A tryptophan on a loop of the target, a plasmid maintenance system antidote protein from Bacteroidota, sits at the centre of the site considered here. The binder is a 117-residue nanobody. All structures and outcomes below come from computation, not from measurement.

Target sequence: MKRDYEKYKGIHPGAVLKRELDKRNISQLSFAHTLSEHAQTINAIVKGKRNLNTALAIKIEEALGVPEGALLVLQVYYDIKKEKEKSAQRRHPELSRLRRGLFWDTNIDAINWEKQSKAVISRVFERGNMSEKKEIVRFYGIEKIKPVLRETAAKPHFTASPNYSKAKRS

Starting binder: QLQLVESGGGLVQAGGSMRLSCAASGSIAGYPMGWHRQAPGKQRELVAAIRGGVLYYDDSVKGRFTISRDNTKNTVYLQMNSLKVEDTAVYYCARAGDDVDLFINYWGQGTQVTVSS

Numbering is sequential along each chain and follows no antibody scheme. In the starting model, that tryptophan, target W104, is surrounded by binder P32, H36, L46, A49, A94 and N105. Nearby, the binder's CDR3 loop lies against a target helix bearing A119, V120 and R123. Each variant is compared with the parent, meaning the best design so far.

## Variant 1: A49→W

If the binder takes on A49→W, its engagement with the target is predicted to be greatly impaired. In CDR2, A49 rests against target W104, whereas the variant has no reliable pose. A second indole probably cannot fit where a methyl group already meets the target's ring.

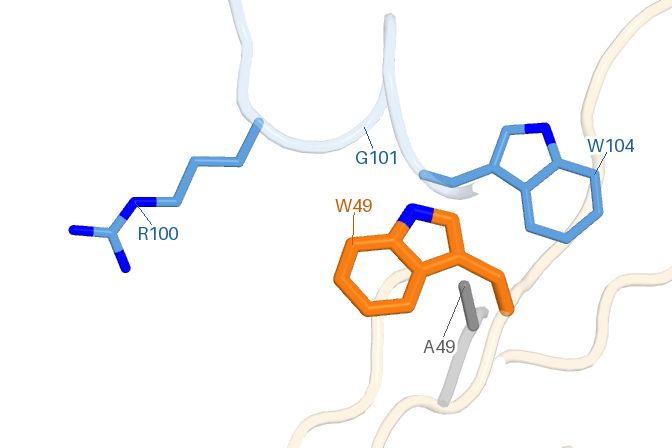
A49→W near target R100, G101 and W104, with the old side chain gray, the new one orange and target residues blue. Each close-up shows one of several predicted models, with close polar atoms joined by dashes; some don't hold up in repeat predictions, and the text doesn't count them.

## Variant 2: P32→R

In terms of predicted binding, P32→R makes the binder inferior to the parent. This CDR1 proline lies against target W104 and D105, and with arginine the complex cannot be placed confidently. Arginine could in principle pair with D105, but a long, flexible chain may be a poor replacement for a compact ring.

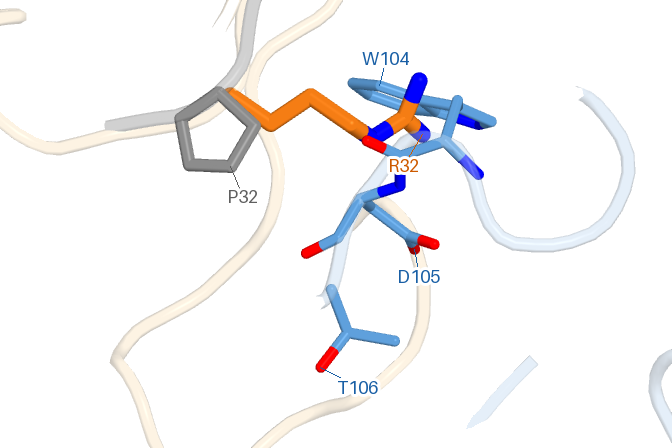
P32→R, laid onto the parent's pose, near target W104, D105 and T106.

## Variant 3: A96→H and I104→W

Scoring of A96→H with I104→W places the modelled variant far below the parent. In the parent's CDR3, A96 touches target D105, while I104 has no consistent target contact. No dependable pose emerges for the variant. Both substitutions add bulk, so crowding is plausible, but their effects cannot be separated.

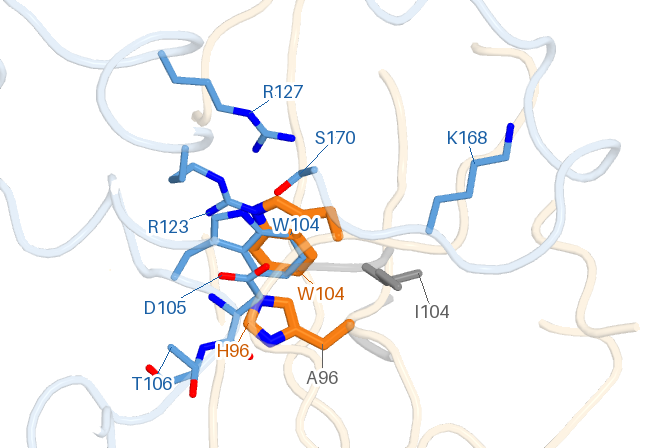
A96→H and I104→W, laid onto the parent's pose, near target W104, D105, R123 and R127.

## Variant 4: P32→R and Y106→L

Consider P32→R with Y106→L, a pair expected to worsen binding sharply. The binder gives up the proline beside target W104 and D105, along with a CDR3 tyrosine that makes no lasting target contact, and its pose becomes uncertain. P32→R alone costs less, which suggests that Y106→L adds to the damage.

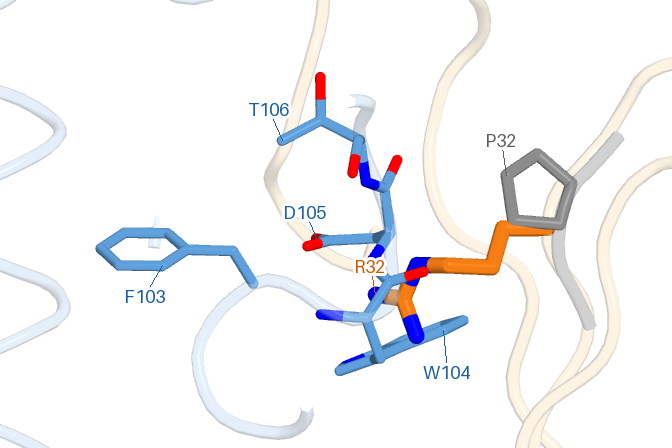
P32→R, laid onto the parent's pose, near target F103, W104, D105 and T106.

## Variant 5: F103→S

The flag on binder F103→S is for little change in predicted affinity. This CDR3 phenylalanine contacts the target's own F103, plus T106, A119, V120 and R123, and its backbone hydrogen-bonds to R123. Serine only grazes A119.

However, the pose shifts. Binder L102 reaches target F103, while binder Q43 meets target R127 and hydrogen-bonds to the backbone of E126. These gains may offset the missing ring. The starting design remains the parent.

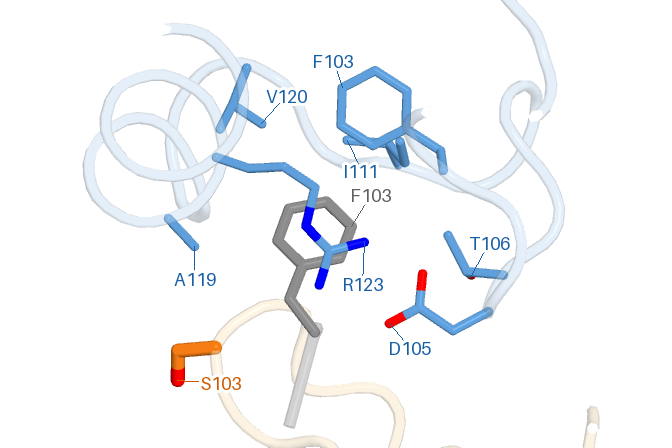
Binder F103→S near target F103, T106, A119, V120 and R123.

## Variant 6: Y106→V

If the binder takes on Y106→V alone, its modelled engagement is severely impaired. Y106 has no stable contact with the target and the variant has no trustworthy pose, so contacts do not explain the result. The tyrosine might support the shape of CDR3.

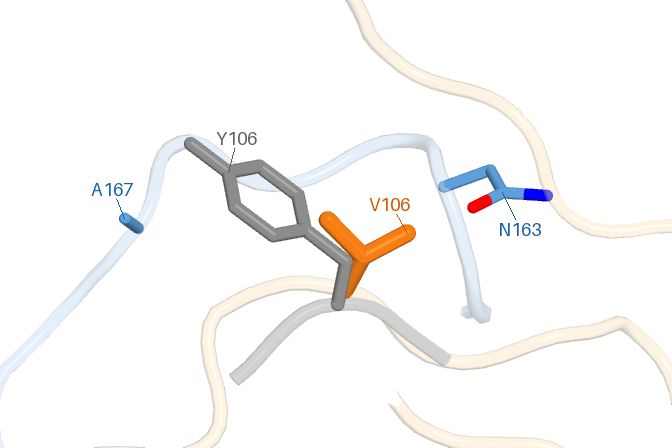
Y106→V, laid onto the parent's pose, near target N163 and A167.

## Variant 7: F103→L

In terms of computed binding, F103→L makes the binder superior to the parent. Leucine keeps the contacts with target F103 and A119 and the backbone hydrogen bond to R123. As the pose shifts, binder Q43 hydrogen-bonds to the backbone of target F125 and E126 and touches R127. Binder R51 also no longer sits close to the like charge of target R100.

A smaller side chain that is still hydrophobic may let the whole binder settle more comfortably. This variant becomes the parent.

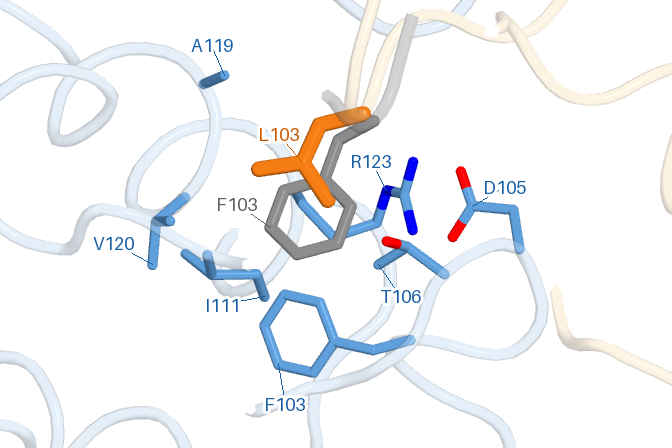
Binder F103→L, with the old binder laid onto the new pose, near target F103, A119, V120 and R123.

## Variant 8: G34→L

Scoring of G34→L puts its predicted binding far below the parent's. G34, in CDR1, just brushes target W104, and leucine leaves no convincing pose. A glycine with little contact can look like room to fill, but here the tryptophan probably needs that space.

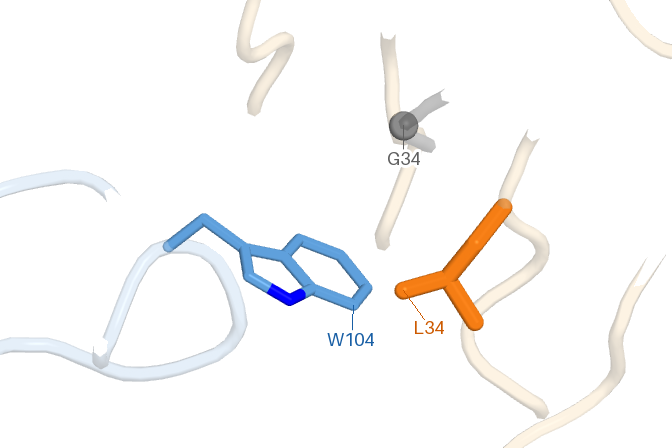
G34→L near target W104.

## Variant 9: R51→H and D101→K

Consider R51→H with D101→K, which together are predicted to improve binding. In CDR2, H51 still touches target T106 but lacks arginine's hydrogen bond to that residue's backbone. In CDR3, D101's salt bridge with target R19 is lost, and K101 instead lies against target Q116, hydrogen-bonding to it through the binder backbone.

The pose shifts, bringing binder L103 onto target T106 and loosening binder A96 from W104. The new hold on Q116 may help, but neither substitution can be credited alone. Both are carried forward.

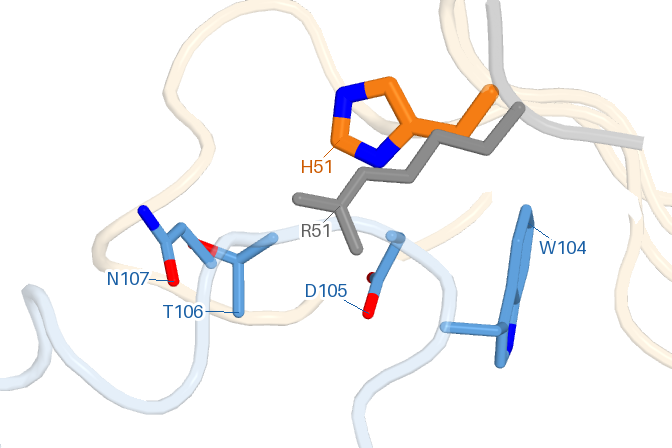
R51→H near target W104, D105, T106 and N107.

## Variant 10: A96→V

A96→V is flagged for a large predicted loss of affinity. In this parent, A96 makes only glancing contact with target W104 and D105, yet valine yields no reliable pose. Even two extra methyl groups, branching close to the backbone, seem too much for this position.

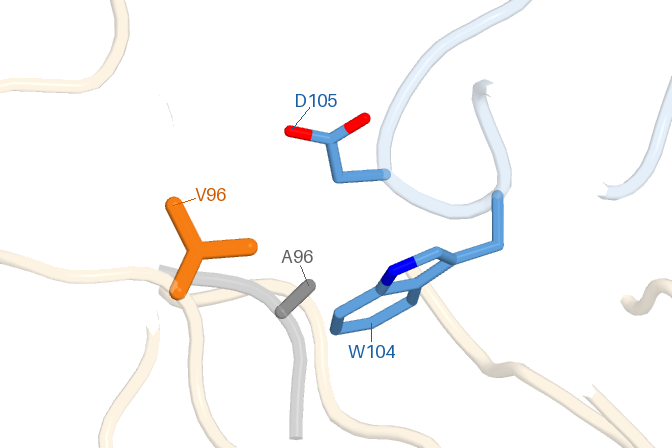
A96→V near target W104 and D105.

## Variant 11: L103→D

If the binder takes on L103→D, its engagement is expected to be greatly impaired. The parent's leucine nestles among target F103, T106, A119, V120 and R123, whereas aspartate merely skims A119, R123 and H157. Binder L102 takes over some packing in the shifted pose, but K101 loses target Q116. Burying a carboxylate in this largely nonpolar patch is probably costly, even with R123 nearby.

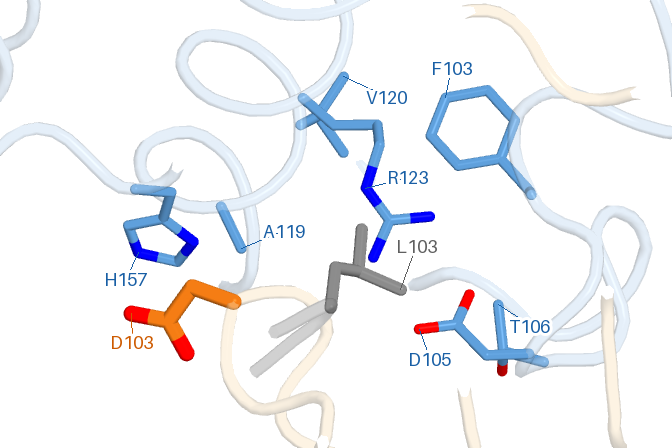
L103→D near target F103, A119, R123 and H157.

## Variant 12: L103→F

In terms of predicted binding, the reversal L103→F leaves the binder far inferior to the parent. Phenylalanine retains most of leucine's packing but loses target T106 and the backbone hydrogen bond to R123, and binder K101 parts from target Q116.

New contacts from binder H36, R44 and Y56 to target W104, F158 and R100, respectively, do not compensate. As variant 7 suggests, leucine seems to fit this patch better than a rigid ring.

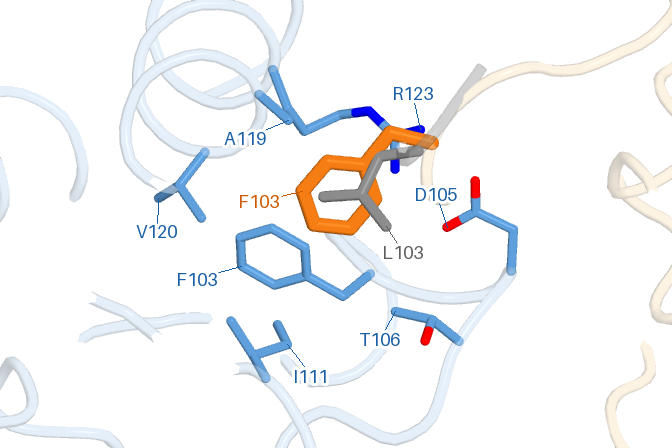
L103→F near target F103, T106, A119, V120 and R123.

## Variant 13: K101→N and L103→Y

Scoring of K101→N with L103→Y places the modelled complex far below the parent. The pair replaces the residues that hold target Q116 and the patch around A119, and no credible pose results. Tyrosine may share phenylalanine's difficulty, although this variant does not isolate it.

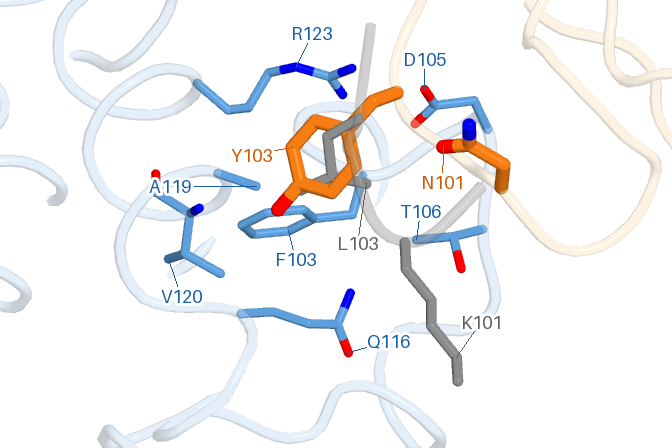
K101→N and L103→Y, laid onto the parent's pose, near target F103, Q116, A119 and R123.

## Variant 14: K101→T and Y106→F

Consider K101→T with Y106→F, a combination computed to worsen binding greatly. In the parent, K101 engages target Q116 and Y106 still has no regular target partner. The variant's pose is too uncertain to interpret, and either substitution, or both, could be responsible.

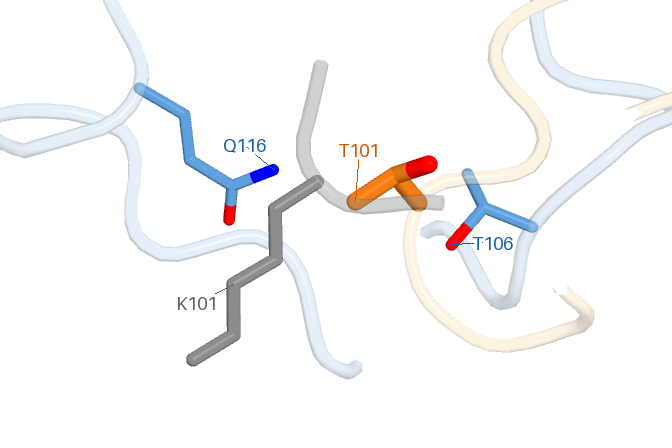
K101→T, laid onto the parent's pose, near target T106 and Q116.

## Variant 15: Y56→I

The flag on Y56→I is for a predicted gain in affinity. In the parent, this CDR2 tyrosine touches target G101. Isoleucine instead lies against target R100 and W104, and binder D58 gains a salt bridge with target R99. The shorter, branched side chain plausibly extends the nonpolar wall around the tryptophan and lets the neighbouring charges meet. The substitution is kept.

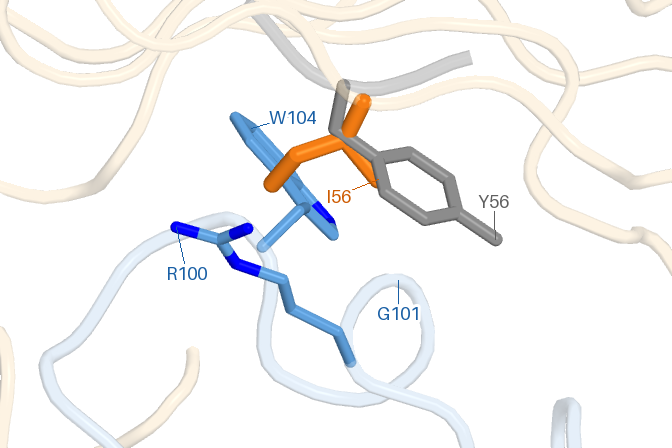
Y56→I near target R100, G101 and W104.

## Variant 16: A96→Y

If the binder takes on A96→Y, its predicted engagement suffers heavily. Alanine sits against target D105, while tyrosine gives no well-defined pose. Together with the valine result, this points to a tight size limit.

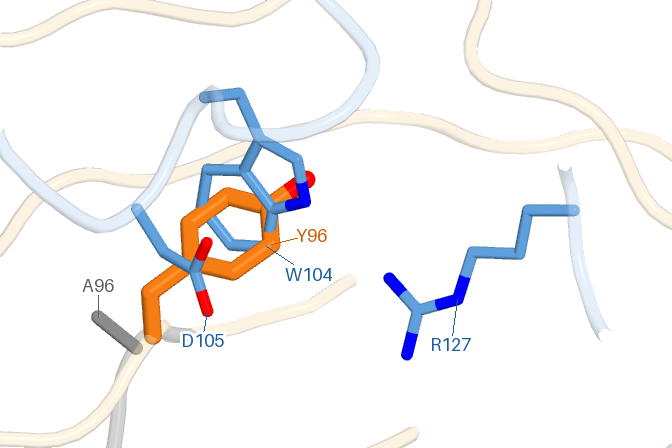
A96→Y, laid onto the parent's pose, near target W104, D105 and R127.

## What the target favors

The best design overall is variant 15, which carries R51→H, Y56→I, D101→K and F103→L. It ranks far above the start, and its interface is predicted with moderate confidence.

Final binder: QLQLVESGGGLVQAGGSMRLSCAASGSIAGYPMGWHRQAPGKQRELVAAIHGGVLIYDDSVKGRFTISRDNTKNTVYLQMNSLKVEDTAVYYCARAGDDVKLLINYWGQGTQVTVSS

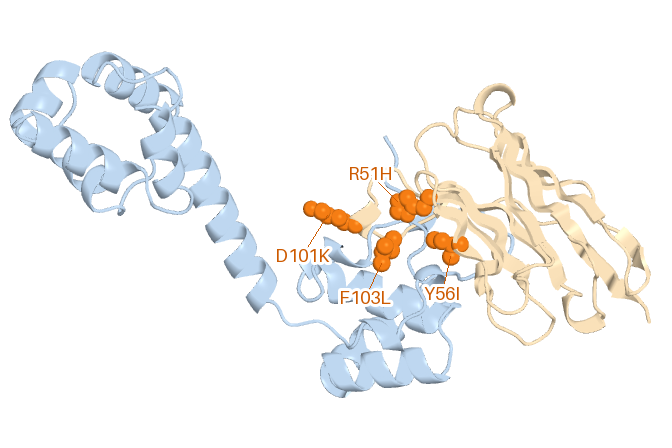
The whole final complex, with the target pale blue, the binder pale orange and side chains that differ from the start as orange spheres.

The predictions favor a snug pocket for target W104, lined by binder P32, H36, L46, A49, I56, A94 and N105. They prefer proline to arginine at 32 and isoleucine to tyrosine at 56. Binder G34, A49 and A96 are best left small, since every variant that enlarges one of them ranks far lower.

Against target F103 and the helix bearing A119, V120 and R123, the favored residue is a medium-sized aliphatic one, binder L103. Polar contacts complete the modelled interface: binder D58 pairs with target R99, Q43 hydrogen-bonds to target E126, G128 and K133, and N105 to target D105, R123 and R127. Binder H51 and K101, favored as a pair, hydrogen-bond to the backbone of target W104 and to Q116, respectively.

The predictions disfavor crowding the tryptophan, putting an aromatic ring or a negative charge in place of binder L103, and replacing binder Y106, which appears to matter despite having no steady hold on the target.